Researcher: The target is a lipocalin family protein from Lacibacter: MLRSTLKLLPFLFLVLFAANSCKKKSDPKSKTQLVTERDWKMTKFEVKENNNAWDDLLAGQPACDADDRHVFRTNNTYEINEGPSKCVPTDPQIVDNGTWSFGDNETKFIYDGIPFTIDQLDGNTLVISYTDNTSPPDVYYFKITFTH

The starting nanobody, numbered sequentially along its chain, is: QVQLVESGGGSVQAGGSLRLSCAASGKLYRIFNLGWFRQAPGKEREGVAALNTVVGTTYYADSVKGRFTVSLDNAKNTVYLQMNSLKPEDTALYYCAAGKFNNGPLDVPENYKYWGQGTQVTVSA

The two are predicted to dock like this:
């Protein structure tokens, strides 16, 4: 009787340990993990009027602005670092800070309290967008692309 | 950080003019909304005049249309409010504000991240 129960206990312990280990290793990264595990560069900031072409407002920016890094933290804060170079040497290394969060079942990226739609979030790319209808009859579309 | 410093406030008689200035410093290439708000004693802060630098849209409160003009001097990083035909009801503390994104109506204070300290405008009868 006692030998049978002891054999079952070691097997059950190994199954529980393996299940916990597999869950950690096999689970997809959460959206929070994808956003917070690495810093980001804003590589595009695009605007479109109505059905016209997209225009990238960051096109031609100086290299010293292009290397700015967004760090989103699990405490729902963010900062922007100047990166390796500064356009104005007397500027602080921390360019900006603020808040971020998800909204609407992780379909929104709330950036400084502004709800953007998440168009793409994976290990390499975050794309968020906003539609501005406040100037009828014109509609403006904004799209921000972050990469690592 | 973006910092905003207002100037040009003061006292004027009704029918007079003032020009407010707002000098902006810091990283401005991602600042898309620039505007003026005001708060009279006992009233809520209200949008006065604003512009979006990307799409060129403007906002004016109905009470100031035709009298006030908002403009931007990119070379000086300065936004202006030209106030003509001033009325006693224009008496208020005037704030410059800046927002990073085009995220809706230009008259909503919650859409602006950066604020100046304000400059007093007093219009006597």
């Amino acid at each position: 009787m006692l030998r049978s129960t002891l054999k079952l206990l070691p097997f059950l312990f190994l199954v529980l340990f393996a299940a916990n280990s597999c869950k950690k290793k096999s689970d997809p990264k959460s959206k929070t993990q994808l956003v917070t595990e690495r810093d980001w560069k804003m590589t595009k900031f695009e605007v479109k009027e109505n059905n016209n072409a997209w225009d990238d407002l960051l096109a031609g920016q100086p290299a010293c602005d292009a290397d700015d890094r967004h760090v989103f933290r699990t405490n729902n804060t963010y900062e922007i670092n100047e990166g390796p170079s500064k356009c104005v040497p007397t500027d602080p290394q921390i360019v900006d800070n603020g808040t971020w969060s998800f909204g609407d079942n992780e379909t929104k990226f709330i950036y400084d309290g502004i709800p953007f739609t998440i168009d793409q979030l994976d290990g390499n790319t975050l794309v968020i967008s906003y539609t501005d209808n406040t100037s009828p009859p014109d509609v403006y579309y904004f799209k921000i692309t972050f990469t690592h | 950080q973006v910092q905003l410093v207002e100037s040009g406030g003061g006292s004027v008689q009704a029918g007079g003019s003032l020009r407010l200035s707002c000098a902006a410093s810091g990283k401005l290439y991602r600042i898309f909304n620039l505007g003026w708000f005001r708060q009279a004693p006992g009233k809520e802060r209200e949008g006065v005049a604003a512009l979006n630098t990307v799409v060129g849209t403007t906002y004016y409160a109905d009470s100031v249309k035709g009298r006030f003009t908002v403009s931007l001097d990119n070379a000086k990083n300065t936004v202006y409010l030209q106030m003509n035909s001033l009325k006693p009801e224009d008496t208020a503390l005037y704030y410059c504000a800046a927002g990073k994104f085009n995220n809706g109506p230009l008259d909503v204070p919650e859409n602006y991240k950066y604020w100046g300290q304000g400059t007093q405008v007093t219009v006597s009868a």

Modeller: Every structure and binding effect here is computed rather than measured.

Researcher: Take Val55Leu/Asn103Leu. In CDR2, Val55 packs against target Tyr140. In CDR3, Asn103 touches target Ile114 and Tyr130, with a backbone hydrogen bond to the latter. How would you classify the effect on affinity?

Modeller: Detrimental, as predicted, so the starting design remains the template. Leu55 keeps its contact, but Leu103 moves to target Phe142, and binder Asn102 loses its hydrogen bond to target Asp132. Lost polar anchoring may explain the drop, though neither mutation is isolated.

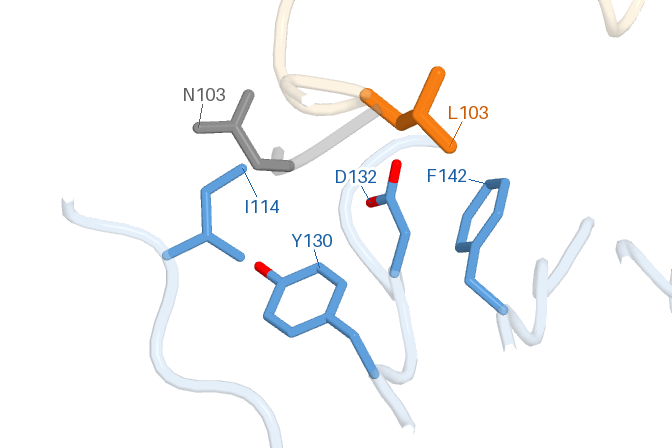
Asn103Leu near target Ile114, Tyr130, Asp132 and Phe142, with the old side chain gray, the new one orange and target residues blue. Here and below, any dashes link polar atoms that lie close in one sampled model; the text counts only contacts that most of the models share.

Researcher: In CDR1, Tyr29 rests on target Leu58 and Asp65, while CDR2's Thr57 grazes target Ser135. Is Tyr29Leu/Thr57Gly likely to harm binding?

Modeller: Yes, likely very harmful. No reliable pose emerges, so the cause is unclear, although glycine could loosen CDR2.

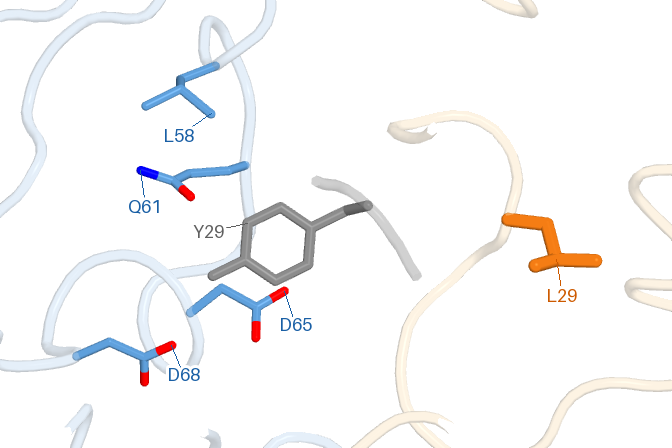
Tyr29Leu laid onto the earlier pose, near target Leu58, Gln61, Asp65 and Asp68.

Researcher: Tyr29Glu/Pro105Lys changes that tyrosine and a CDR3 proline lying against target Thr134. Is this the better binder?

Modeller: No, it is predicted to be comparable, and the template stays. Glu29 sits near the like charge of target Asp65, while Lys105 hydrogen-bonds to the backbone of target Thr134. A cost and a gain may cancel.

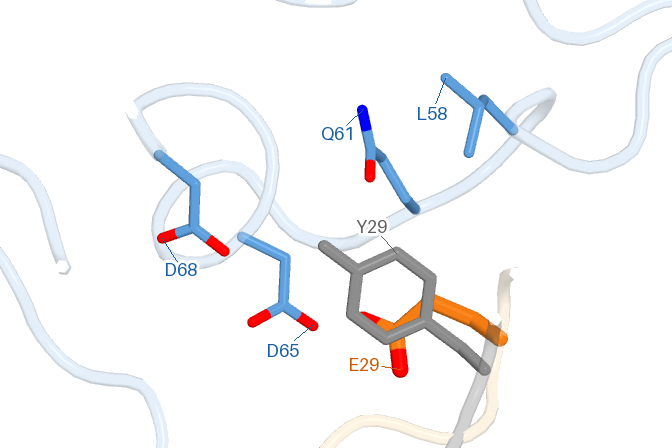
Tyr29Glu near target Leu58, Gln61, Asp65 and Asp68.

Researcher: CDR1's Phe32 touches target Phe45 and Leu57. CDR3's Phe101 contacts target Phe45, Tyr111, Ile114, Phe116 and Ile144. Does Phe32Val/Phe101Leu gain or lose affinity?

Modeller: It gains predicted affinity and becomes the template. The pose shifts: Val32 keeps target Phe45, Leu101 meets target Phe142, and binder Arg30 forms a salt bridge with target Asp96. Smaller hydrophobic side chains may let the loops settle better, but the credit belongs to the pair.

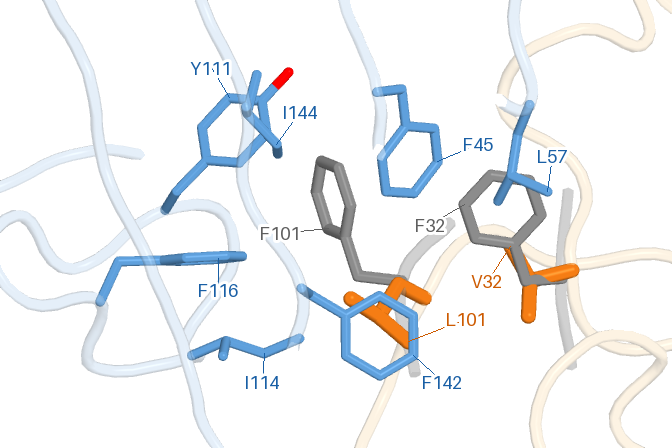
Phe32Val/Phe101Leu among target Phe45, Leu57, Tyr111, Ile114, Phe116 and Phe142.

Researcher: The binder's Asn111, in CDR3, has no lasting target contact. Would you expect Asn111Gln to destabilise the complex?

Modeller: No, stability likely stays the same, and the template is unchanged. The pose shifts, trading some contacts for others, but Gln111 also stays clear of the target, which probably explains the tolerance.

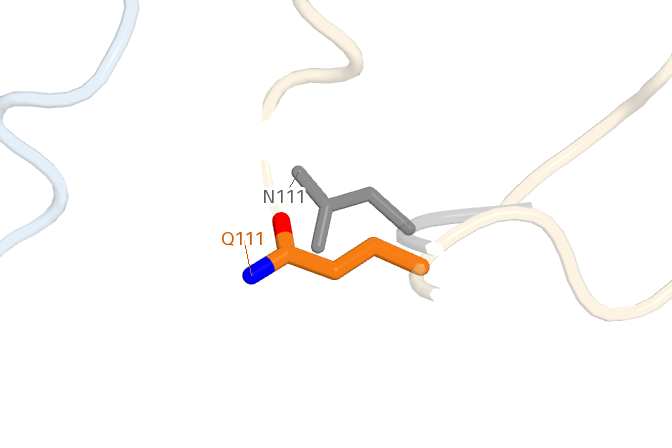
Asn111Gln, with the old binder laid onto the new pose and no target residue close enough to draw.

Researcher: CDR1's Lys27 forms salt bridges with target Asp65, Asp68 and Glu82. CDR3's Tyr114 brushes target Val95 and Asp96. What does Lys27Leu/Tyr114Ala do to engagement?

Modeller: Probably much weaker engagement, with no dependable pose. Leucine cannot pair with that acidic cluster, a plausible cause, though losing the tyrosine may contribute.

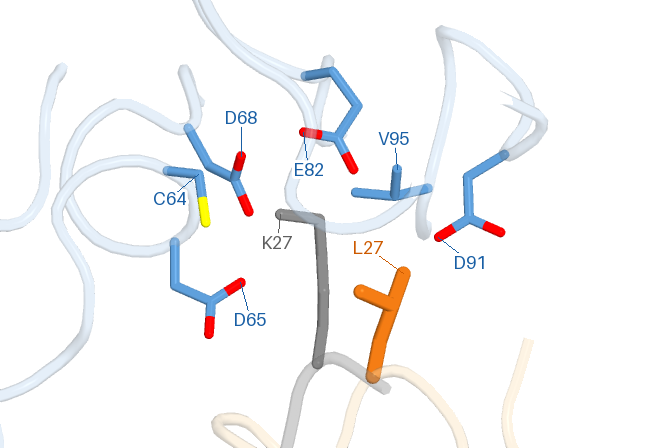
Lys27Leu near target Asp65, Asp68, Glu82 and Val95.

Researcher: Tyr29 now touches target Met42, Leu58 and Gln61 and hydrogen-bonds to target Asp68. Its neighbour Arg30 bonds to target Tyr78, Tyr111, Asp96 and Asp112 and packs against Ile80. Is Tyr29Phe/Arg30Asn enhancing, neutral or detrimental?

Modeller: Detrimental in the prediction. Phe29 retains target Met42 and Leu58 but lacks the hydroxyl for Asp68, while Asn30 just rests on target Phe45. Losing the hydrogen bonds and salt bridges probably costs more than this packing returns.

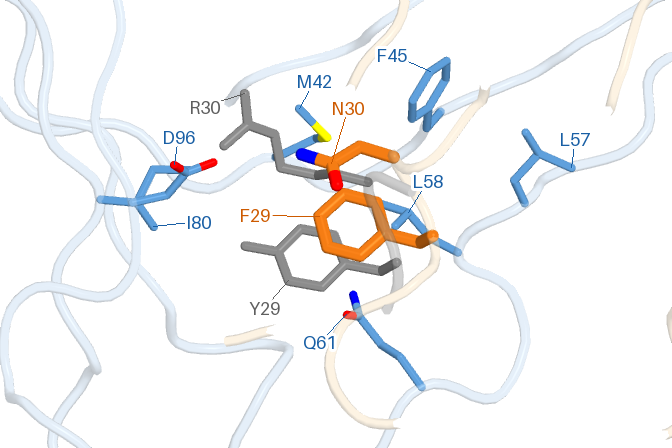
Tyr29Phe/Arg30Asn near target Met42, Phe45, Leu58, Ile80 and Asp96.

Researcher: Lys27 pairs with the acidic cluster, and Val55 packs against target Tyr140 and Phe142, with a backbone hydrogen bond to Tyr140. Is Lys27Glu/Val55Trp likely to be harmful?

Modeller: Yes, likely severely so. Trp55 keeps the packing but not the hydrogen bond, and Glu27 faces target Asp65, Asp68, Glu82 and Asp91. Repulsion in place of attraction is the likeliest explanation.

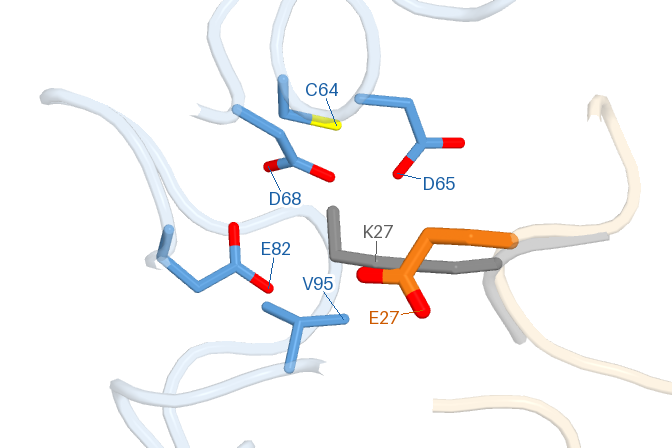
Lys27Glu near target Asp65, Asp68, Glu82 and Val95.

Researcher: With Tyr29 bonded to target Asp68 and Leu101 against target Phe142, would Tyr29Phe/Leu101Ser bind better?

Modeller: No, it is predicted to be far worse, and no convincing pose forms. Phe29 also appeared in a milder loss, which casts suspicion on putting a small polar serine against a hydrophobic surface.

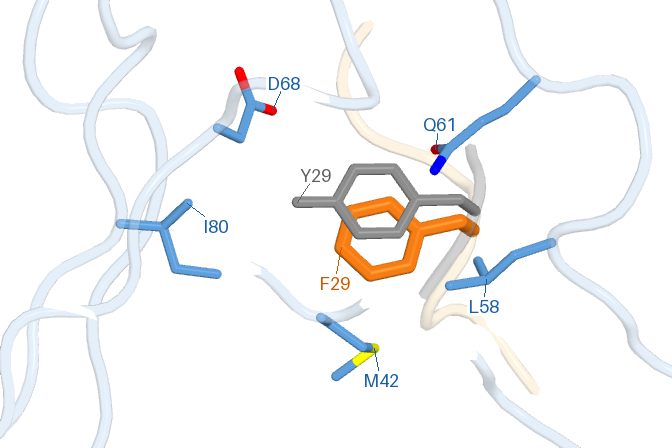
Tyr29Phe near target Met42, Leu58, Gln61, Asp68 and Ile80.

Researcher: Leu101Arg alone replaces the leucine touching target Phe142. Is affinity gained or lost?

Modeller: A great deal of predicted affinity is lost, and the pose becomes uncertain. This nonpolar patch probably cannot compensate for stripping water from a charged side chain.

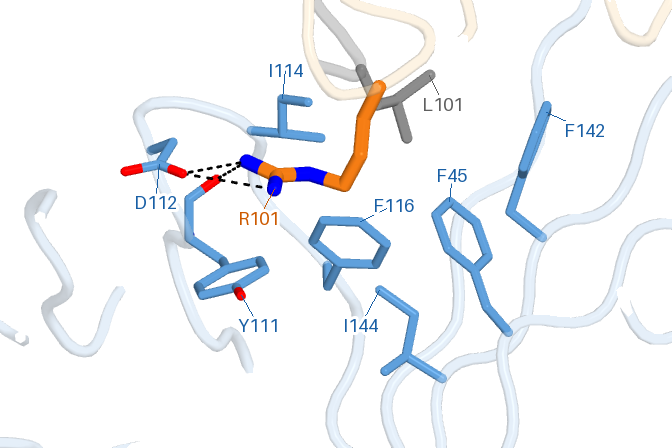
Leu101Arg near target Phe45, Tyr111, Ile114, Phe116 and Phe142.

Researcher: Pro105 makes no steady contact in this template. Would Pro105Gly destabilise the complex?

Modeller: No, the complex is likely stabilised, and this becomes the template. Gly105 skims target Thr134 and Ser135. As the pose shifts, binder Val32 reaches target Phe142, binder Asn52 reaches target Tyr140, and binder Val54 reaches target Asp55. Backbone freedom may allow a better fit.

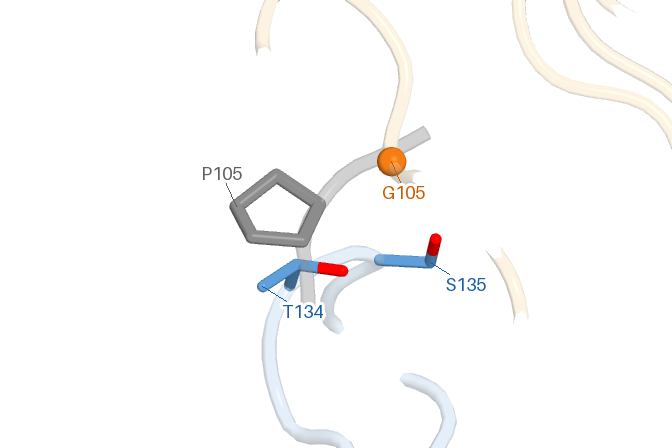
Pro105Gly beside target Thr134 and Ser135, with the old binder laid onto the new pose.

Researcher: CDR1's Asn33 has no persistent contact, and CDR3's Lys100 only grazes target Asp112 and Ile114. How does Asn33Gly/Lys100Pro affect engagement?

Modeller: Probably stronger engagement, and both mutations join the template. Gly33 makes no steady contact and Pro100 just brushes target Phe45 and Phe142. However, Leu101 gains target Phe116, and Asn103 gains packing on target Phe142 and a hydrogen bond to target Asp132 in place of its backbone one. The benefit may come indirectly, through loop shape.

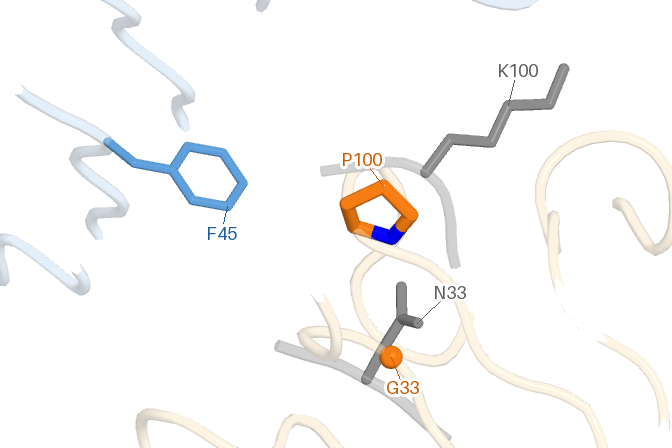
Asn33Gly/Lys100Pro near target Phe45, with the old binder laid onto the new pose.

Researcher: Besides target Asp132 and Phe142, Asn103 touches target Tyr140 and bonds through its backbone to target Ser135. How would you classify Asn103Lys?

Modeller: Strongly detrimental, by prediction. Lys103 gives up those contacts for target Ile114. Although lysine could in principle pair with aspartate, this site seems to suit a short, neutral amide.

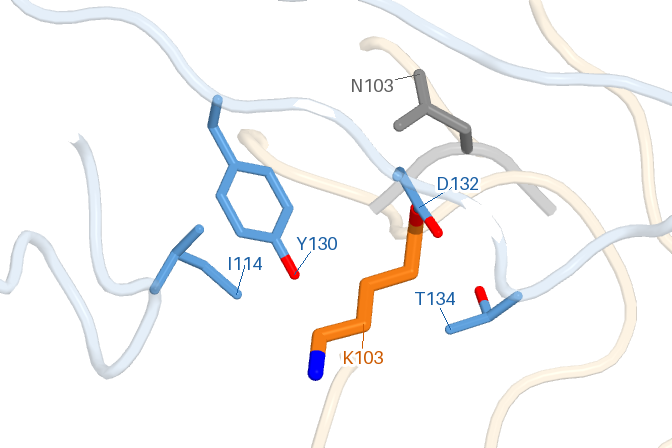
Asn103Lys near target Ile114, Tyr130, Asp132 and Thr134, with the old binder laid onto the new pose.

Researcher: Leu101 now nestles against target Tyr111, Ile114 and Phe116. Is Leu101Arg likely to be harmful in this setting?

Modeller: Yes, likely very harmful. Arg101 keeps only target Ile114, the pose shifts, and Tyr29 loses its bond to target Asp68. Charge again appears unsuited to this hydrophobic patch.

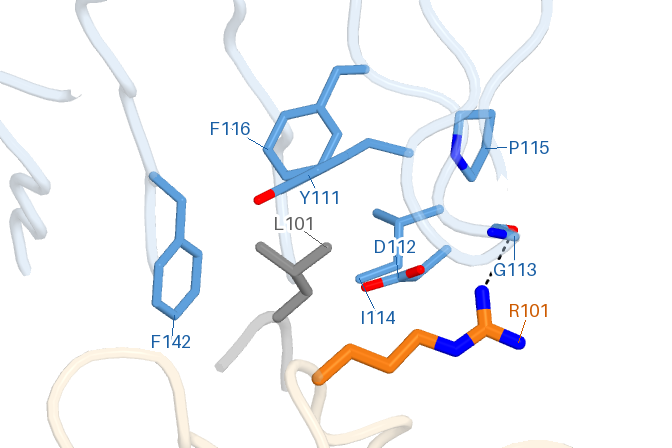
Leu101Arg near target Tyr111, Ile114, Phe116 and Phe142.

Researcher: Tyr29Trp/Leu101Val changes that leucine and the tyrosine, which lies against target Met42, Phe45 and Leu58 while bonding to Asp68. Is it the better binder?

Modeller: No, predicted far worse. Trp29 adds target His70 and Ile80 but loses the hydrogen bond. Val101 trades target Tyr111 for Tyr130 and Phe142. The bulky indole may displace binder Arg30, which leaves target Ile80, though either mutation could be responsible.

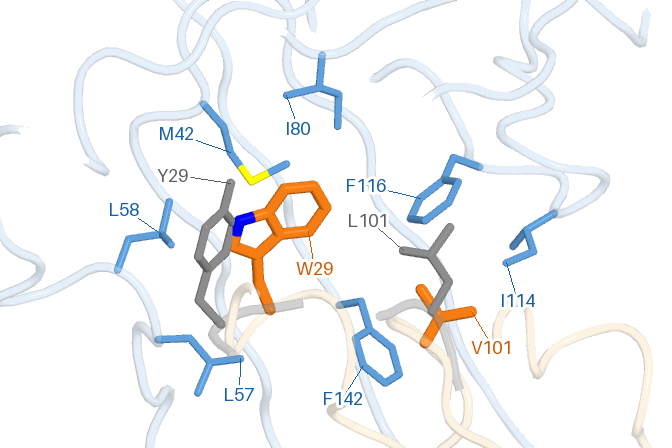
Tyr29Trp/Leu101Val near target Met42, Leu58, Ile80, Ile114, Phe116 and Phe142.

Researcher: Tyr29Ile/Gly105Gln replaces the same tyrosine and a glycine whose backbone now bonds to target Ser135. Does it gain or lose affinity?

Modeller: It loses heavily in predicted affinity. Ile29 touches only target Gln61, and Gln105 bonds to target Thr134 instead. Lost aromatic packing and reduced loop flexibility could both matter.

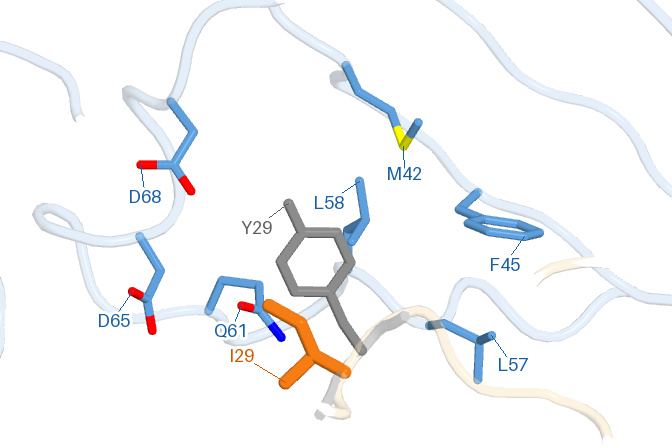
Tyr29Ile near target Met42, Phe45, Leu58, Gln61 and Asp68.

Researcher: Pro100 lightly touches target Phe45 and Phe142. Would Pro100Ala destabilise the complex?

Modeller: Yes, it is likely greatly destabilised. Ala100 grazes target Ile114, while CDR2 loses contacts with target Glu49, Asp55 and Tyr140. Proline's own contacts hardly explain this, so its ring probably holds a backbone shape that positions the binder.

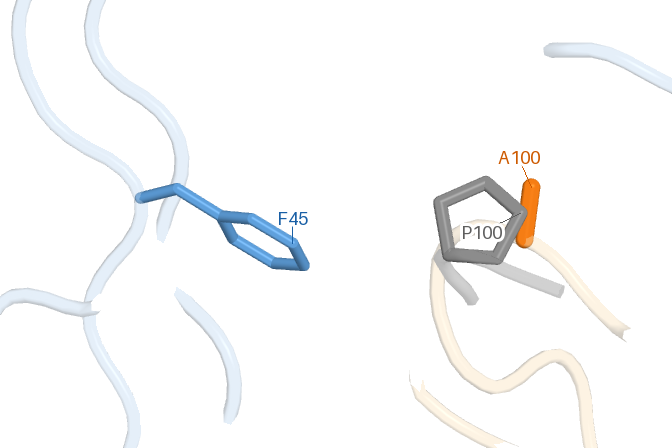
Pro100Ala near target Phe45.

Researcher: Val55 now rests on target Glu49, and Pro100 keeps its light contacts. What does Val55Tyr/Pro100Lys mean for engagement?

Modeller: Probably much weaker engagement. Tyr55 adds hydrogen bonds to target Asp55 and the backbone of target Val47, but Lys100 only skims target Asp112 and Ile114, and Tyr29 loses target Asp68. Given the alanine result, removing proline is the likelier cause.

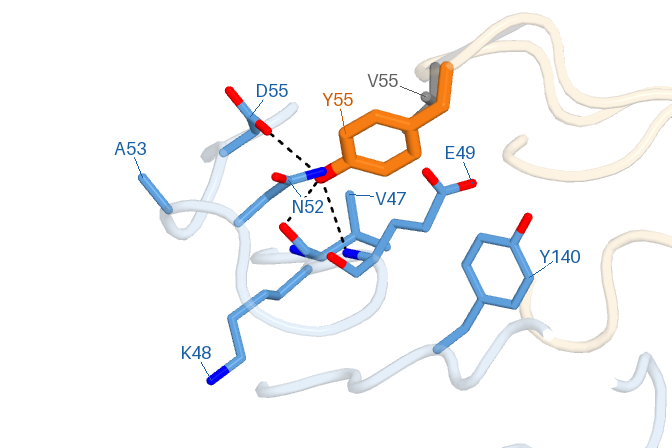
Val55Tyr near target Val47, Lys48, Glu49, Asp55 and Tyr140.

Researcher: Which design comes out best overall?

Modeller: The template carrying Phe32Val/Asn33Gly/Lys100Pro/Phe101Leu/Pro105Gly. It is predicted to bind far better than the start, with a confidently modelled interface: QVQLVESGGGSVQAGGSLRLSCAASGKLYRIVGLGWFRQAPGKEREGVAALNTVVGTTYYADSVKGRFTVSLDNAKNTVYLQMNSLKPEDTALYYCAAGPLNNGGLDVPENYKYWGQGTQVTVSA

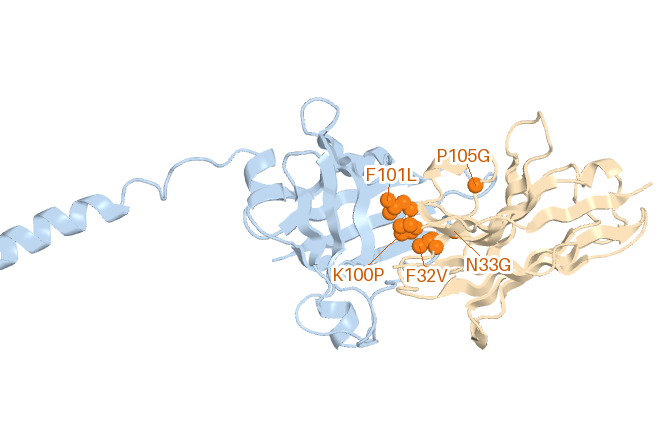
The final complex, with the target pale blue, the binder pale orange and side chains that differ from the start as orange spheres.

Researcher: What does this target want from a binder?

Modeller: In CDR1, the predictions favor positive charge facing acidic residues: Lys27 for target Asp65, Asp68 and Glu82, and Arg30 for target Asp96. In the final pose, Tyr29 supplies both a ring for packing and a hydroxyl for target Asp68.

On the hydrophobic strands, they favor modest nonpolar side chains, as a pair: Val32 against target Phe45 and Phe142, and Leu101 against target Tyr111, Ile114 and Phe116. In CDR3, they favor rigid Pro100, which arrived with Gly33, along with flexible Gly105 and the short amide of Asn103 at target Asp132. Supporting hydrogen bonds run from binder Thr57, Tyr59, Lys113 and Tyr114 to target Glu49, Asp138, Tyr78 and Asp96, respectively.

They argue against removing or reversing the charge at binder position 27, putting charged or polar groups at 101, lysine at 103, and replacing Pro100. Extra contacts alone do not ensure better predicted binding, and residues that scarcely touch the target can still matter greatly.